The target was a WGR domain-containing protein from Chromatiaceae, possibly represented by a single domain. The binding site lay mainly on its strands and loops.

Target sequence: MYSWIQTEKSLYYQAHLIKDLFGDWTLVSSWGSIDARRGRVRTTGVSSYEAGLERIKAIDRRRRQHGYQCVQGLSTSPTGEKRR

The starting binder was an antibody Fv, numbered sequentially along each chain: VH: QVQLQQPGAELVKPGASVKLSCKASGYTFTSYFYHWVKQRPGRGLEWIGRINPSDGDTKYNEKFKSKATLTVDKPSSTAYMQLSSLTSEDSAVYYCARFDISYYPSFDYWGQGTTLTVSS VL: QAVVTQESALTTSPGETVTLTCRSSTGNVFLLLAANWVQEKPDHLFTGLIGGASNRIPGVPARFSGSLIGDKAALTITGAQTEDEAIYFCALLYRLQWVFGGGTKLTVL

Predicted complex (target, then binder):
């Protein structure tokens, strides 16, 4: 499970790679308000687990451009020393 | 060294207004948002609002919309909160806190607070 | 309208692992994604520890970690030290407003 939040707008975005009952890889994306009980969901077939991971990296870049920060799933490194 | 400097105390009369300051040093002032928090014994911590120093955009707790006004002065790297129509309910410690939205959403550095006493 | 609930007090000993918890009265687990942990020491010395549920703020000792466990945000101190005696606040984002818990007084004996 990969999760992003946008605190200025109270928004979340989540992505999950799952292998379905037929052995096919699927990217399940969901998004909405942190305050809502339900959001929107989209499923997209991906050709492999590795292709799914590349999609998640692209989601991360795009979400960061829209003021989201990753809070689950992607490593946040404290080793880059003071980034700020 | 990151610092948020606040005056230690303010004494004011009921009905007056006060402008509390939060002077930032040791970093780029406009790279962070500034939040204000009220602390009273037995009442816990209450979030008042925040200001984006880059464009002056503000968000308020509805409870404080008619009480508090947040501003910034970029040249002095200072955030301000004005409190109006003061009553004894406004006696509290008021903190400014820096909020990082670039790497992780966090209240990372806090001022030491200003103790506001509203007394006749 | 949300209430953020924390333990009122916990006691631990130097070298022990202790976990503090934070939940919302709404039961909505999405509120936990923004969880912040803040330490208050005497006199009014506030320091940020964790933001975005699990992100340790630079300069915070590695013994502090944040996580999500079921319907709660958790702050874990692995190998507590006497200087960790403090009040720990959790903050959650609810309807564009930050809501603080009542704080947990941690005693290290």
């Amino acid at each position: 499970m990969y999760s992003w939040i946008q605190t200025e707008k109270s928004l979340y975005y989540q992505a999950h790679l799952i292998k379905d009952l037929f052995g096919d890889w699927t990217l399940v994306s969901s998004w909405g308000s942190i305050d809502a009980r339900r959001g929107r969901v989209r499923t997209t077939g991906v050709s492999s687990y590795e292709a799914g991971l590349e999609r998640i990296k692209a989601i991360d870049r795009r979400r960061r451009q829209h003021g989201y920060q990753c809070v689950q799933g992607l490593s946040t490194s404290p080793t880059g020393e003071k980034r700020r | 060294q990151v610092q948020l400097q606040q005056p230690g105390a303010e004494l004011v009369k009921p009905g007056a207004s006060v402008k509390l300051s939060c002077k930032a040093s040791g970093y780029t002032f406009t790279s962070y948002f500034y939040h204000w928090v009220k602390q009273r014994p037995g009442r816990g911590l209450e979030w008042i609002g925040r200001i984006n120093p880059s464009d002056g955009d503000t968000k308020y707790n509805e409870k404080f919309k008619s009480k508090a006004t947040l501003t910034v002065d970029k040249p002095s790297s200072t955030a301000y909160m004005q409190l109006s129509s003061l009553t004894s309910e406004d006696s509290a410690v008021y903190y400014c806190a820096r909020f990082d939205i670039s790497y992780y959403p966090s209240f990372d550095y806090w001022g030491q607070g200003t103790t506001l006493t509203v007394s006749s | 309208q949300a209430v953020v609930t924390q333990e009122s007090a916990l006691t631990t000993s130097p070298g022990e692992t202790v976990t503090l918890t934070c939940r919302s009265s709404t039961g909505n687990v999405f509120l936990l994604l923004a969880a912040n942990w803040v330490q208050e020491k005497p006199d009014h010395l506030f320091t940020g520890l964790i933001g975005g549920a699990s992100n340790r703020i630079p300069g915070v000792p590695a013994r502090f970690s944040g996580s999500l466990i079921g319907d709660k945000a958790a702050l874990t101190i692995t190998g507590a030290q006497t200087e960790d005696e403090a009040i720990y606040f959790c903050a959650l984002l609810y309807r564009l407003q930050w809501v603080f818990g009542g704080g947990t007084k941690l005693t290290v004996l």

Structures and outcomes all came from computational prediction, and nothing was measured in the laboratory. Each mutant was built on and compared with the reference, the best design up to that point.

## Mutant 1: CDR-H3

The heavy-chain S102R change did not appreciably alter predicted affinity. Serine had only grazed target Arg64 and Gln69, and arginine did the same, so the added length and charge found no partner.

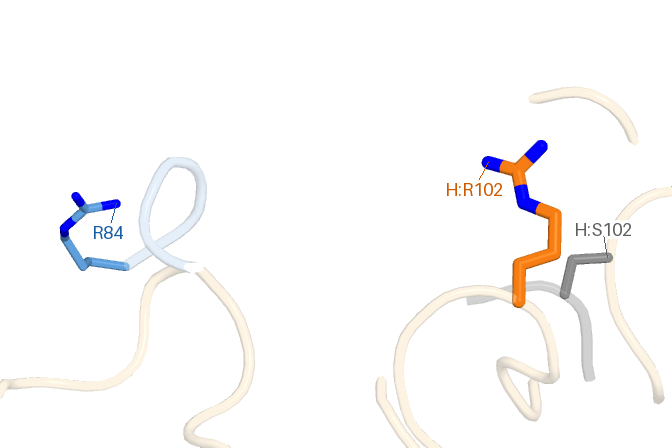
Heavy-chain S102R is shown with target Arg84, with the old side chain gray, the new one orange and target residues blue. In every panel, a dashed line is a polar contact in that particular model; the text counts only contacts that most of the models share.

## Mutant 2: CDR-H3 and CDR-L1

With heavy-chain D100K and light-chain L33P, the binder ranked far below the reference in predicted binding. Heavy-chain Asp100 had made no consistent contact, whereas light-chain Leu33 had packed against target Ile5 and Val71. No reliable complex was obtained. Proline may have disrupted that hydrophobic contact, but the charge reversal could also have been responsible.

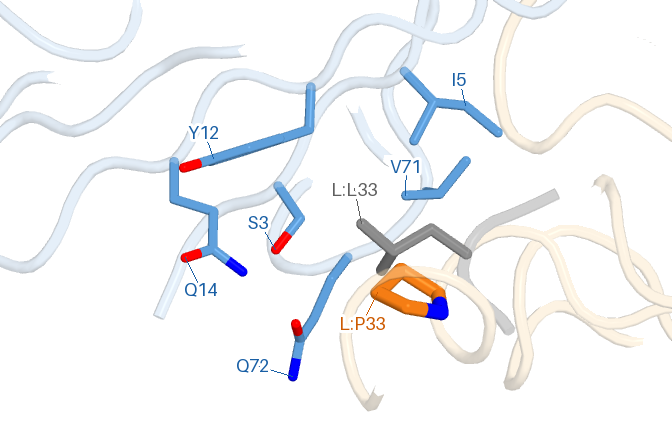
Light-chain L33P is shown with target Ile5, Tyr12 and Val71.

## Mutant 3: CDR-H3 and CDR-L3

With heavy-chain P105G and light-chain Y94F included, the binder was expected to underperform the reference. The proline had rested against target Ile5, Thr7, Gln69 and Val71, while glycine only brushed Thr7. Light-chain residue 94 stayed marginal to target Asp35. Losing the proline's packing and rigidity was the likelier cause, and a new contact between heavy-chain Ile101 and target Glu8 did not compensate.

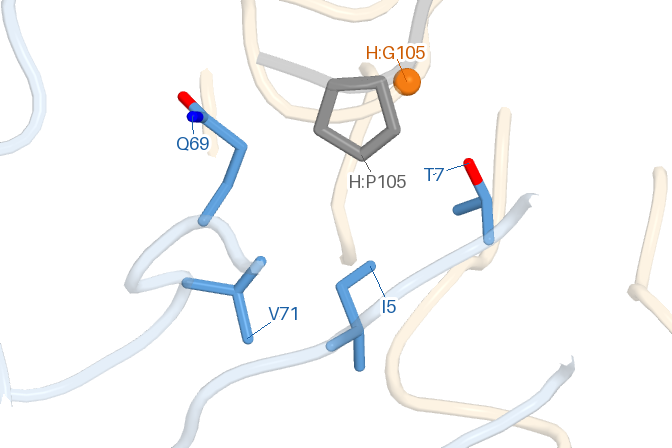
Heavy-chain P105G is shown with target Ile5, Thr7, Gln69 and Val71.

## Mutant 4: CDR-H1

Judged against the reference, heavy-chain F33Y conferred essentially no change in modelled binding. Both rings lay against target Glu8, and the added hydroxyl formed no hydrogen bond with the target.

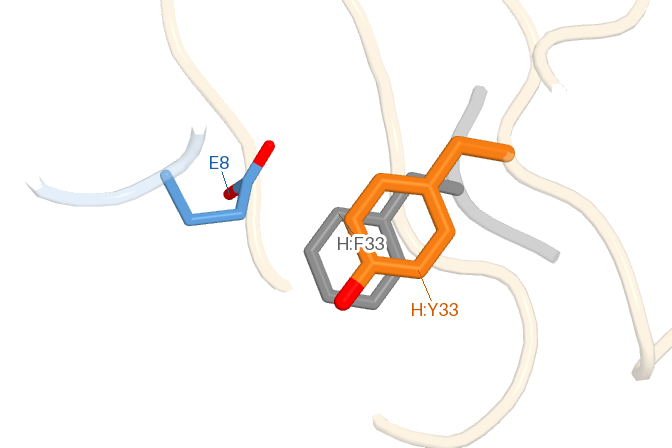
Heavy-chain F33Y is shown with target Glu8.

## Mutant 5: CDR-H1 and CDR-H3

In a word, the predicted effect of heavy-chain F33I with Y104W was neutral. Isoleucine kept the packing against target Glu8, suggesting that a ring was unnecessary. Tryptophan replaced a tyrosine with no lasting contact but only skimmed target Arg83. Heavy-chain Lys59 lost its hydrogen bond to the target Glu8 backbone.

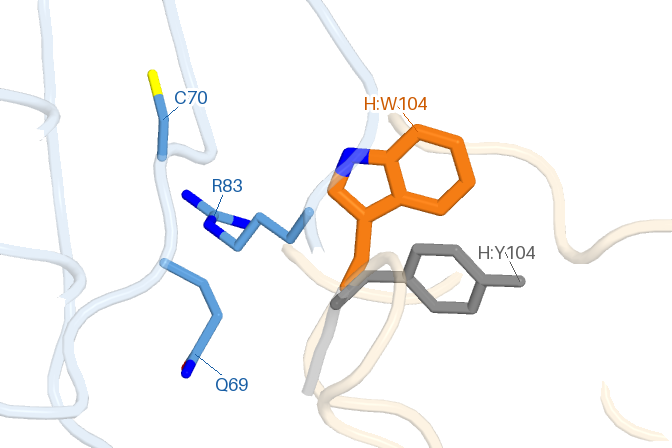
Heavy-chain Y104W is shown with target Gln69, Cys70 and Arg83.

## Mutant 6: CDR-L1 and CDR-L3

Light-chain A34R with Y94W appeared to hurt predicted binding severely. The alanine had sat at the edge of contact with target Ile5 and Thr7, and the tyrosine with target Asp35. The mutant could not be placed with confidence. A long, charged arginine may not have fitted the alanine's space, although its effect was not separated from the tryptophan's.

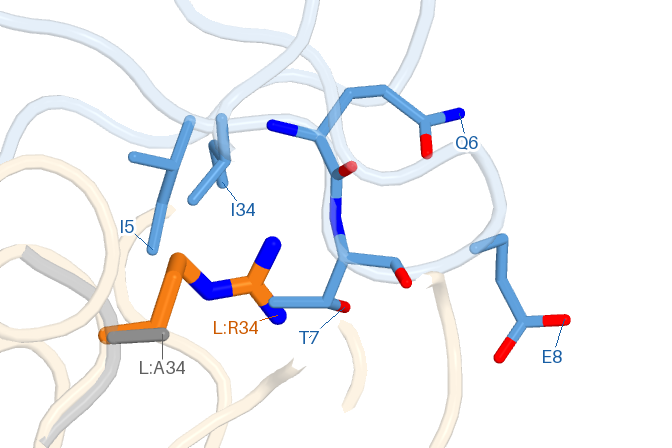
Light-chain A34R, laid onto the earlier design's pose, is shown with target Ile5, Thr7 and Ile34.

## Mutant 7: CDR-H3

The heavy-chain Y104K and S106A changes together increased predicted affinity. Unlike the tyrosine, lysine hydrogen-bonded to the backbone of target Cys70, as suits a flexible donor. Heavy-chain residue 106 had no steady contact before or after. In the light chain, Asn28 gained a hydrogen bond to the target Asp35 backbone, Leu31 packed against that residue, and Leu93 met target Ile34. The lysine was a plausible but untested source of the gain. This mutant became the reference.

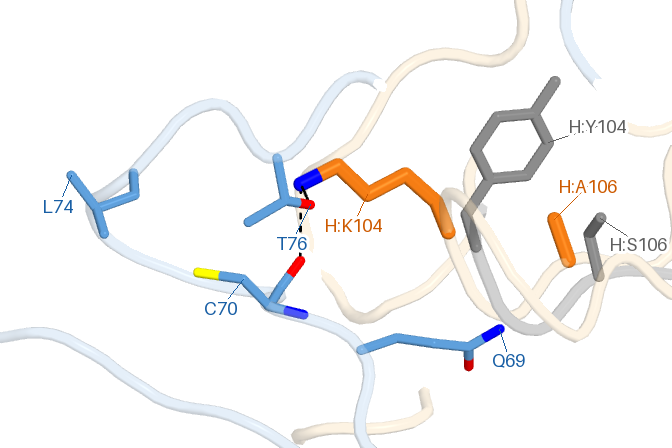
Heavy-chain Y104K and S106A are shown with target Gln69, Cys70, Leu74 and Thr76.

## Mutant 8: CDR-H3

With heavy-chain I101T, the binder ranked alongside the reference in predicted binding. This position bonded to target Gln69 through its own backbone, which threonine did equally. Light-chain contacts with target Ile34, Asp35 and Arg37 were lost without evident cost.

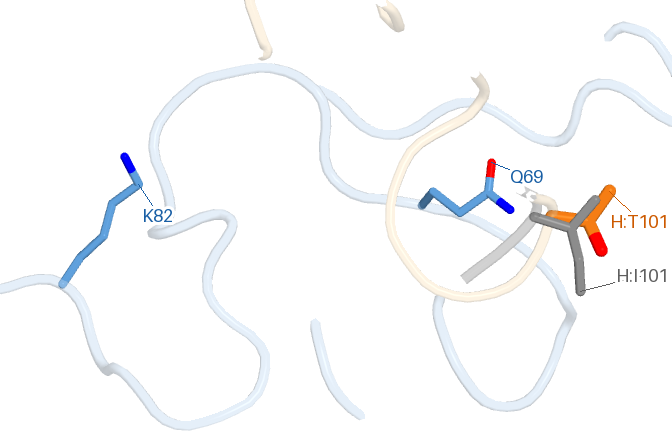
Heavy-chain I101T is shown with target Gln69 and Lys82.

## Mutant 9: CDR-H1 and CDR-H3

Carrying heavy-chain S31L and Y103D, the binder was expected to fall short of the reference. Neither serine nor leucine engaged the target. The tyrosine had packed against target Thr76, Ser77 and Arg83, whereas aspartate only grazed target Gln69 and Cys70. Light-chain Asn28 and Leu93 lost contacts with target Asp35 and Ile34, respectively. An unpaired charge near the interface may have been unfavorable.

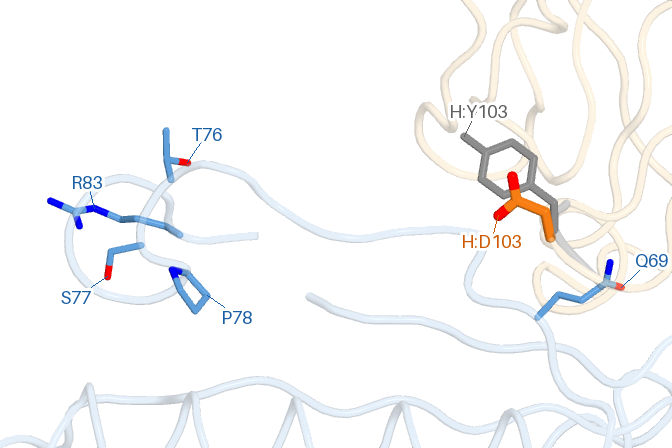
Heavy-chain Y103D is shown with target Gln69, Thr76, Ser77 and Arg83.

## Mutant 10: CDR-H3 and CDR-L3

Relative to the reference, heavy-chain Y103V with light-chain Y94S left modelled binding about the same. Valine gave up the tyrosine's packing and only brushed target Gln69, while serine turned a marginal contact with target Asp35 into a hydrogen bond. Heavy-chain Pro105 and light-chain Leu33 stopped packing against target Ile5, as did light-chain Arg95 against target Asp35. Gains and losses may have cancelled, or these contacts mattered little.

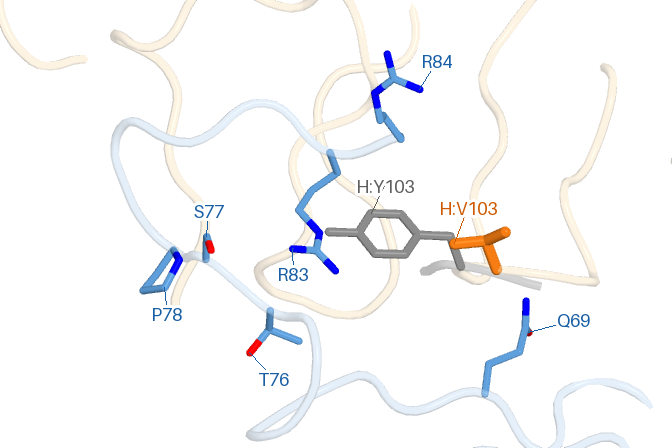
Heavy-chain Y103V is shown with target Gln69, Thr76, Ser77 and Arg83.

## Mutant 11: CDR-H3 and CDR-L1

The prediction for heavy-chain D100S with light-chain N28D was, in short, worse. Heavy-chain residue 100 lost the bond that its backbone now made to target Gln69 in the reference. Light-chain Asn28 had hydrogen-bonded to the backbone of target Ile34 and Asp35. Aspartate, lacking the amide donor, instead formed a salt bridge with target Arg37, which lost its bond to light-chain Thr26. The salt bridge apparently did not repay these losses.

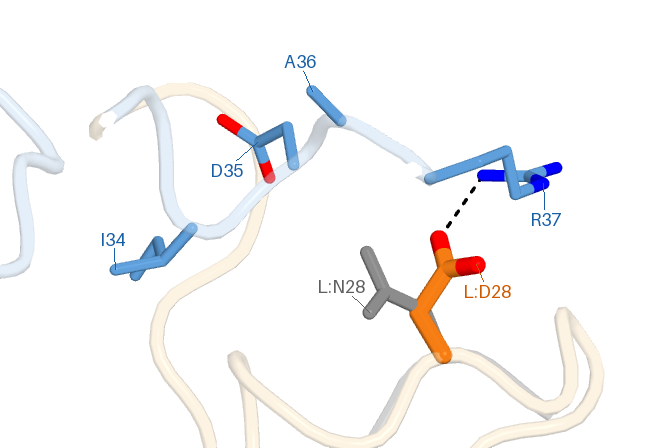
Light-chain N28D is shown with target Ile34, Asp35, Ala36 and Arg37.

## Mutant 12: CDR-H1

Heavy-chain S31R seemed not to matter for predicted binding. Like serine, arginine made no persistent contact with the target. Light-chain Leu93 lost its packing against target Ile34 with no apparent penalty.

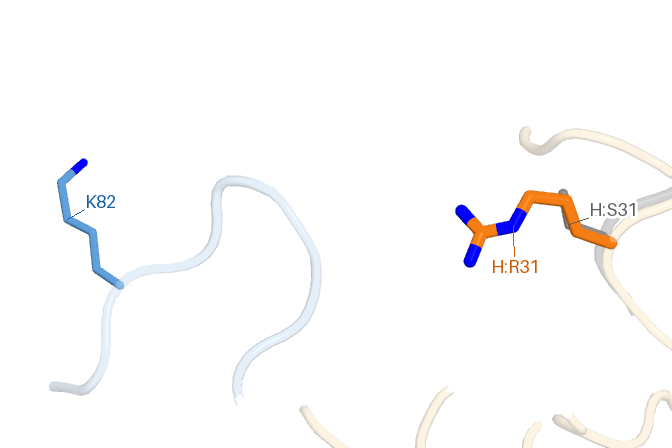
Heavy-chain S31R is shown with target Lys82.

## Mutant 13: CDR-H3

The heavy-chain Y103G change raised predicted affinity. Packing against target Thr76, Ser77 and Arg83 disappeared, but the glycine backbone hydrogen-bonded to target Gln69. Heavy-chain Phe99 gained packing against target Thr7, and light-chain Leu33 against target Tyr12. Neither aspartate nor valine had made this hydrogen bond, suggesting that glycine's small size or backbone freedom let the loop settle closer. This mutant became the reference.

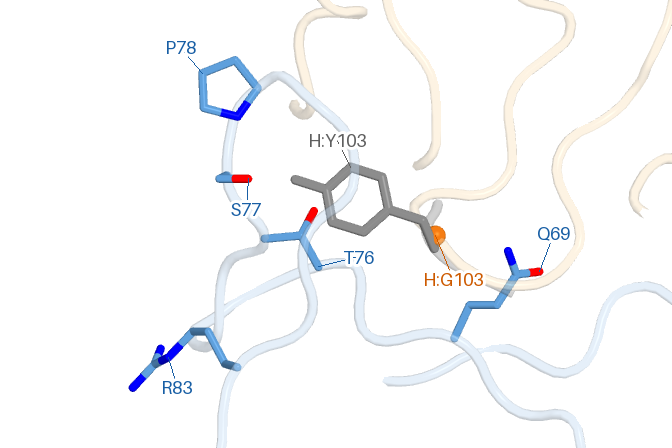
Heavy-chain Y103G is shown with target Gln69, Thr76, Ser77 and Arg83.

## Mutant 14: CDR-H3 and CDR-L1

With heavy-chain P105Q and light-chain F30W, the binder ranked far below the reference in modelled binding. Glutamine kept the proline's contact with target Gln69 but exchanged target Ile5 and Val71 for packing and a hydrogen bond at Thr7. Tryptophan retained the phenylalanine's contacts with target Tyr12 and Ile34 and added Gln14.

Despite new light-chain contacts with target Val71, heavy-chain Asp100 and Ile101 lost their backbone bonds to target Gln69, and heavy-chain Phe99 left target Thr7. Proline may have been holding CDR-H3 in shape, though the tryptophan could have contributed.

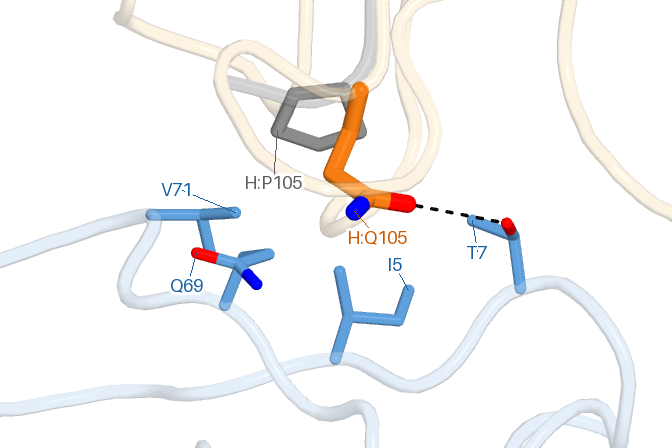
Heavy-chain P105Q is shown with target Ile5, Thr7, Gln69 and Val71.

## Mutant 15: CDR-L2

With light-chain G52A present, the binder was expected to underperform the reference by a wide margin. Alanine packed against target Val71, which glycine had only grazed. Heavy-chain Ser102, Lys104 and Pro105 gained contacts, but heavy-chain Asp100 and Ile101 again lost their bonds to target Gln69, and heavy-chain Phe99 its packing against target Thr7. A single methyl group apparently sufficed to shift the fit of CDR-H3.

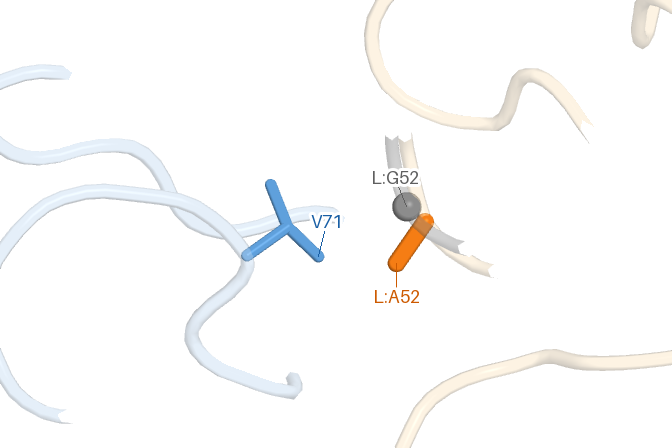
Light-chain G52A is shown with target Val71.

## Mutant 16: CDR-L1 and CDR-L3

Judged against the reference, light-chain F30I with L96G conferred improved predicted binding. Isoleucine preserved the hydrophobic packing against target Tyr12 and Ile34. The leucine had packed against target Lys9 and Ser10 and bonded to Ser10 through its backbone, whereas glycine only brushed target Ser10 and Asp35. Light-chain Asn28 lost its bonds to target Asp35 and Ala36, and light-chain Leu33 left target Tyr12. The contacts did not explain the gain, and neither change was tested alone. This mutant became the reference.

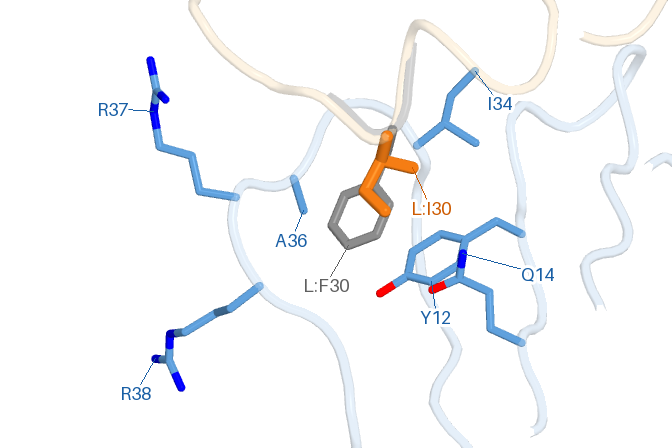
Light-chain F30I is shown with target Tyr12, Gln14 and Ile34.

## Mutant 17: CDR-H3 and CDR-L3

In a word, heavy-chain G103S with light-chain R95M was predicted to be worse. Serine lost the glycine's backbone bond to target Gln69. Methionine kept the arginine's backbone bond and packing at target Asp35, but removed a positive charge near that acidic residue. Either loss could have mattered, and light-chain contacts gained at target Val71 did not offset them.

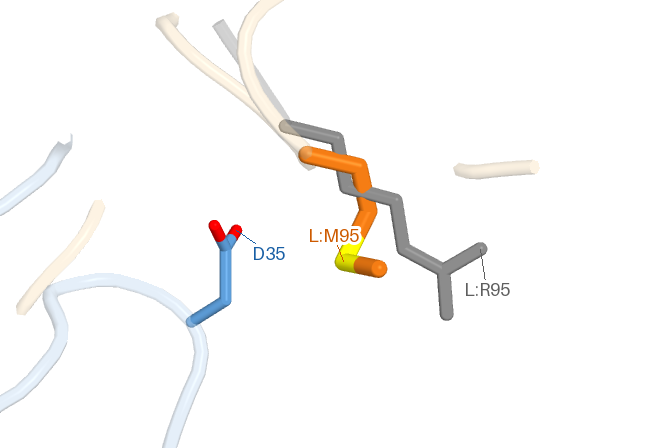
Light-chain R95M is shown with target Asp35.

## The final design

The best design was mutant 16, which carried heavy-chain Y103G, Y104K and S106A and light-chain F30I and L96G. Its interface was modelled with confidence, and its predicted binding ranked far above that of the starting design.

Final sequence: VH: QVQLQQPGAELVKPGASVKLSCKASGYTFTSYFYHWVKQRPGRGLEWIGRINPSDGDTKYNEKFKSKATLTVDKPSSTAYMQLSSLTSEDSAVYYCARFDISGKPAFDYWGQGTTLTVSS VL: QAVVTQESALTTSPGETVTLTCRSSTGNVILLLAANWVQEKPDHLFTGLIGGASNRIPGVPARFSGSLIGDKAALTITGAQTEDEAIYFCALLYRGQWVFGGGTKLTVL

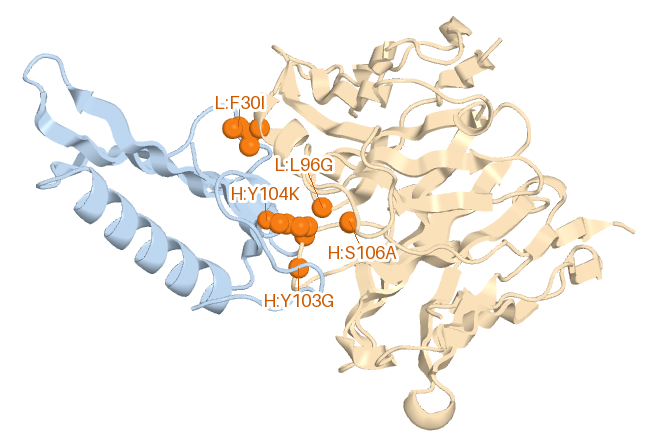
The final complex is shown with the target pale blue, the binder pale orange and side chains differing from the start as orange spheres.

The predictions favored a CDR-H3 shaped to fit the target strand from Gln69 to Val71. The backbones of heavy-chain Asp100, Ile101 and Gly103 bonded to target Gln69, with glycine preferred at 103 and threonine tolerated at 101. Heavy-chain Lys104 supplied a donor to the target Cys70 backbone, and heavy-chain Pro105 covered target Ile5 and Val71. Target Glu8 was met by positively charged heavy-chain Arg50 and Lys59 and by heavy-chain residue 33, which could be aromatic or aliphatic.

In the light chain, the favored design placed hydrophobic side chains at 30, 31, 33 and 93 against target Ile5, Thr7, Tyr12 and Ile34. It kept an amide at 28 for the target Ile34 backbone, arginine at 95 beside target Asp35, and glycine at 52 and 96.

The clearest thing to avoid was added bulk at light-chain Gly52. Replacing heavy-chain Asp100 or Pro105 or light-chain Asn28, Leu33 or Ala34 was also disfavored, though only tested in paired changes. Overall, the predictions favored preserving the backbone fit around target Gln69 over adding side-chain contacts.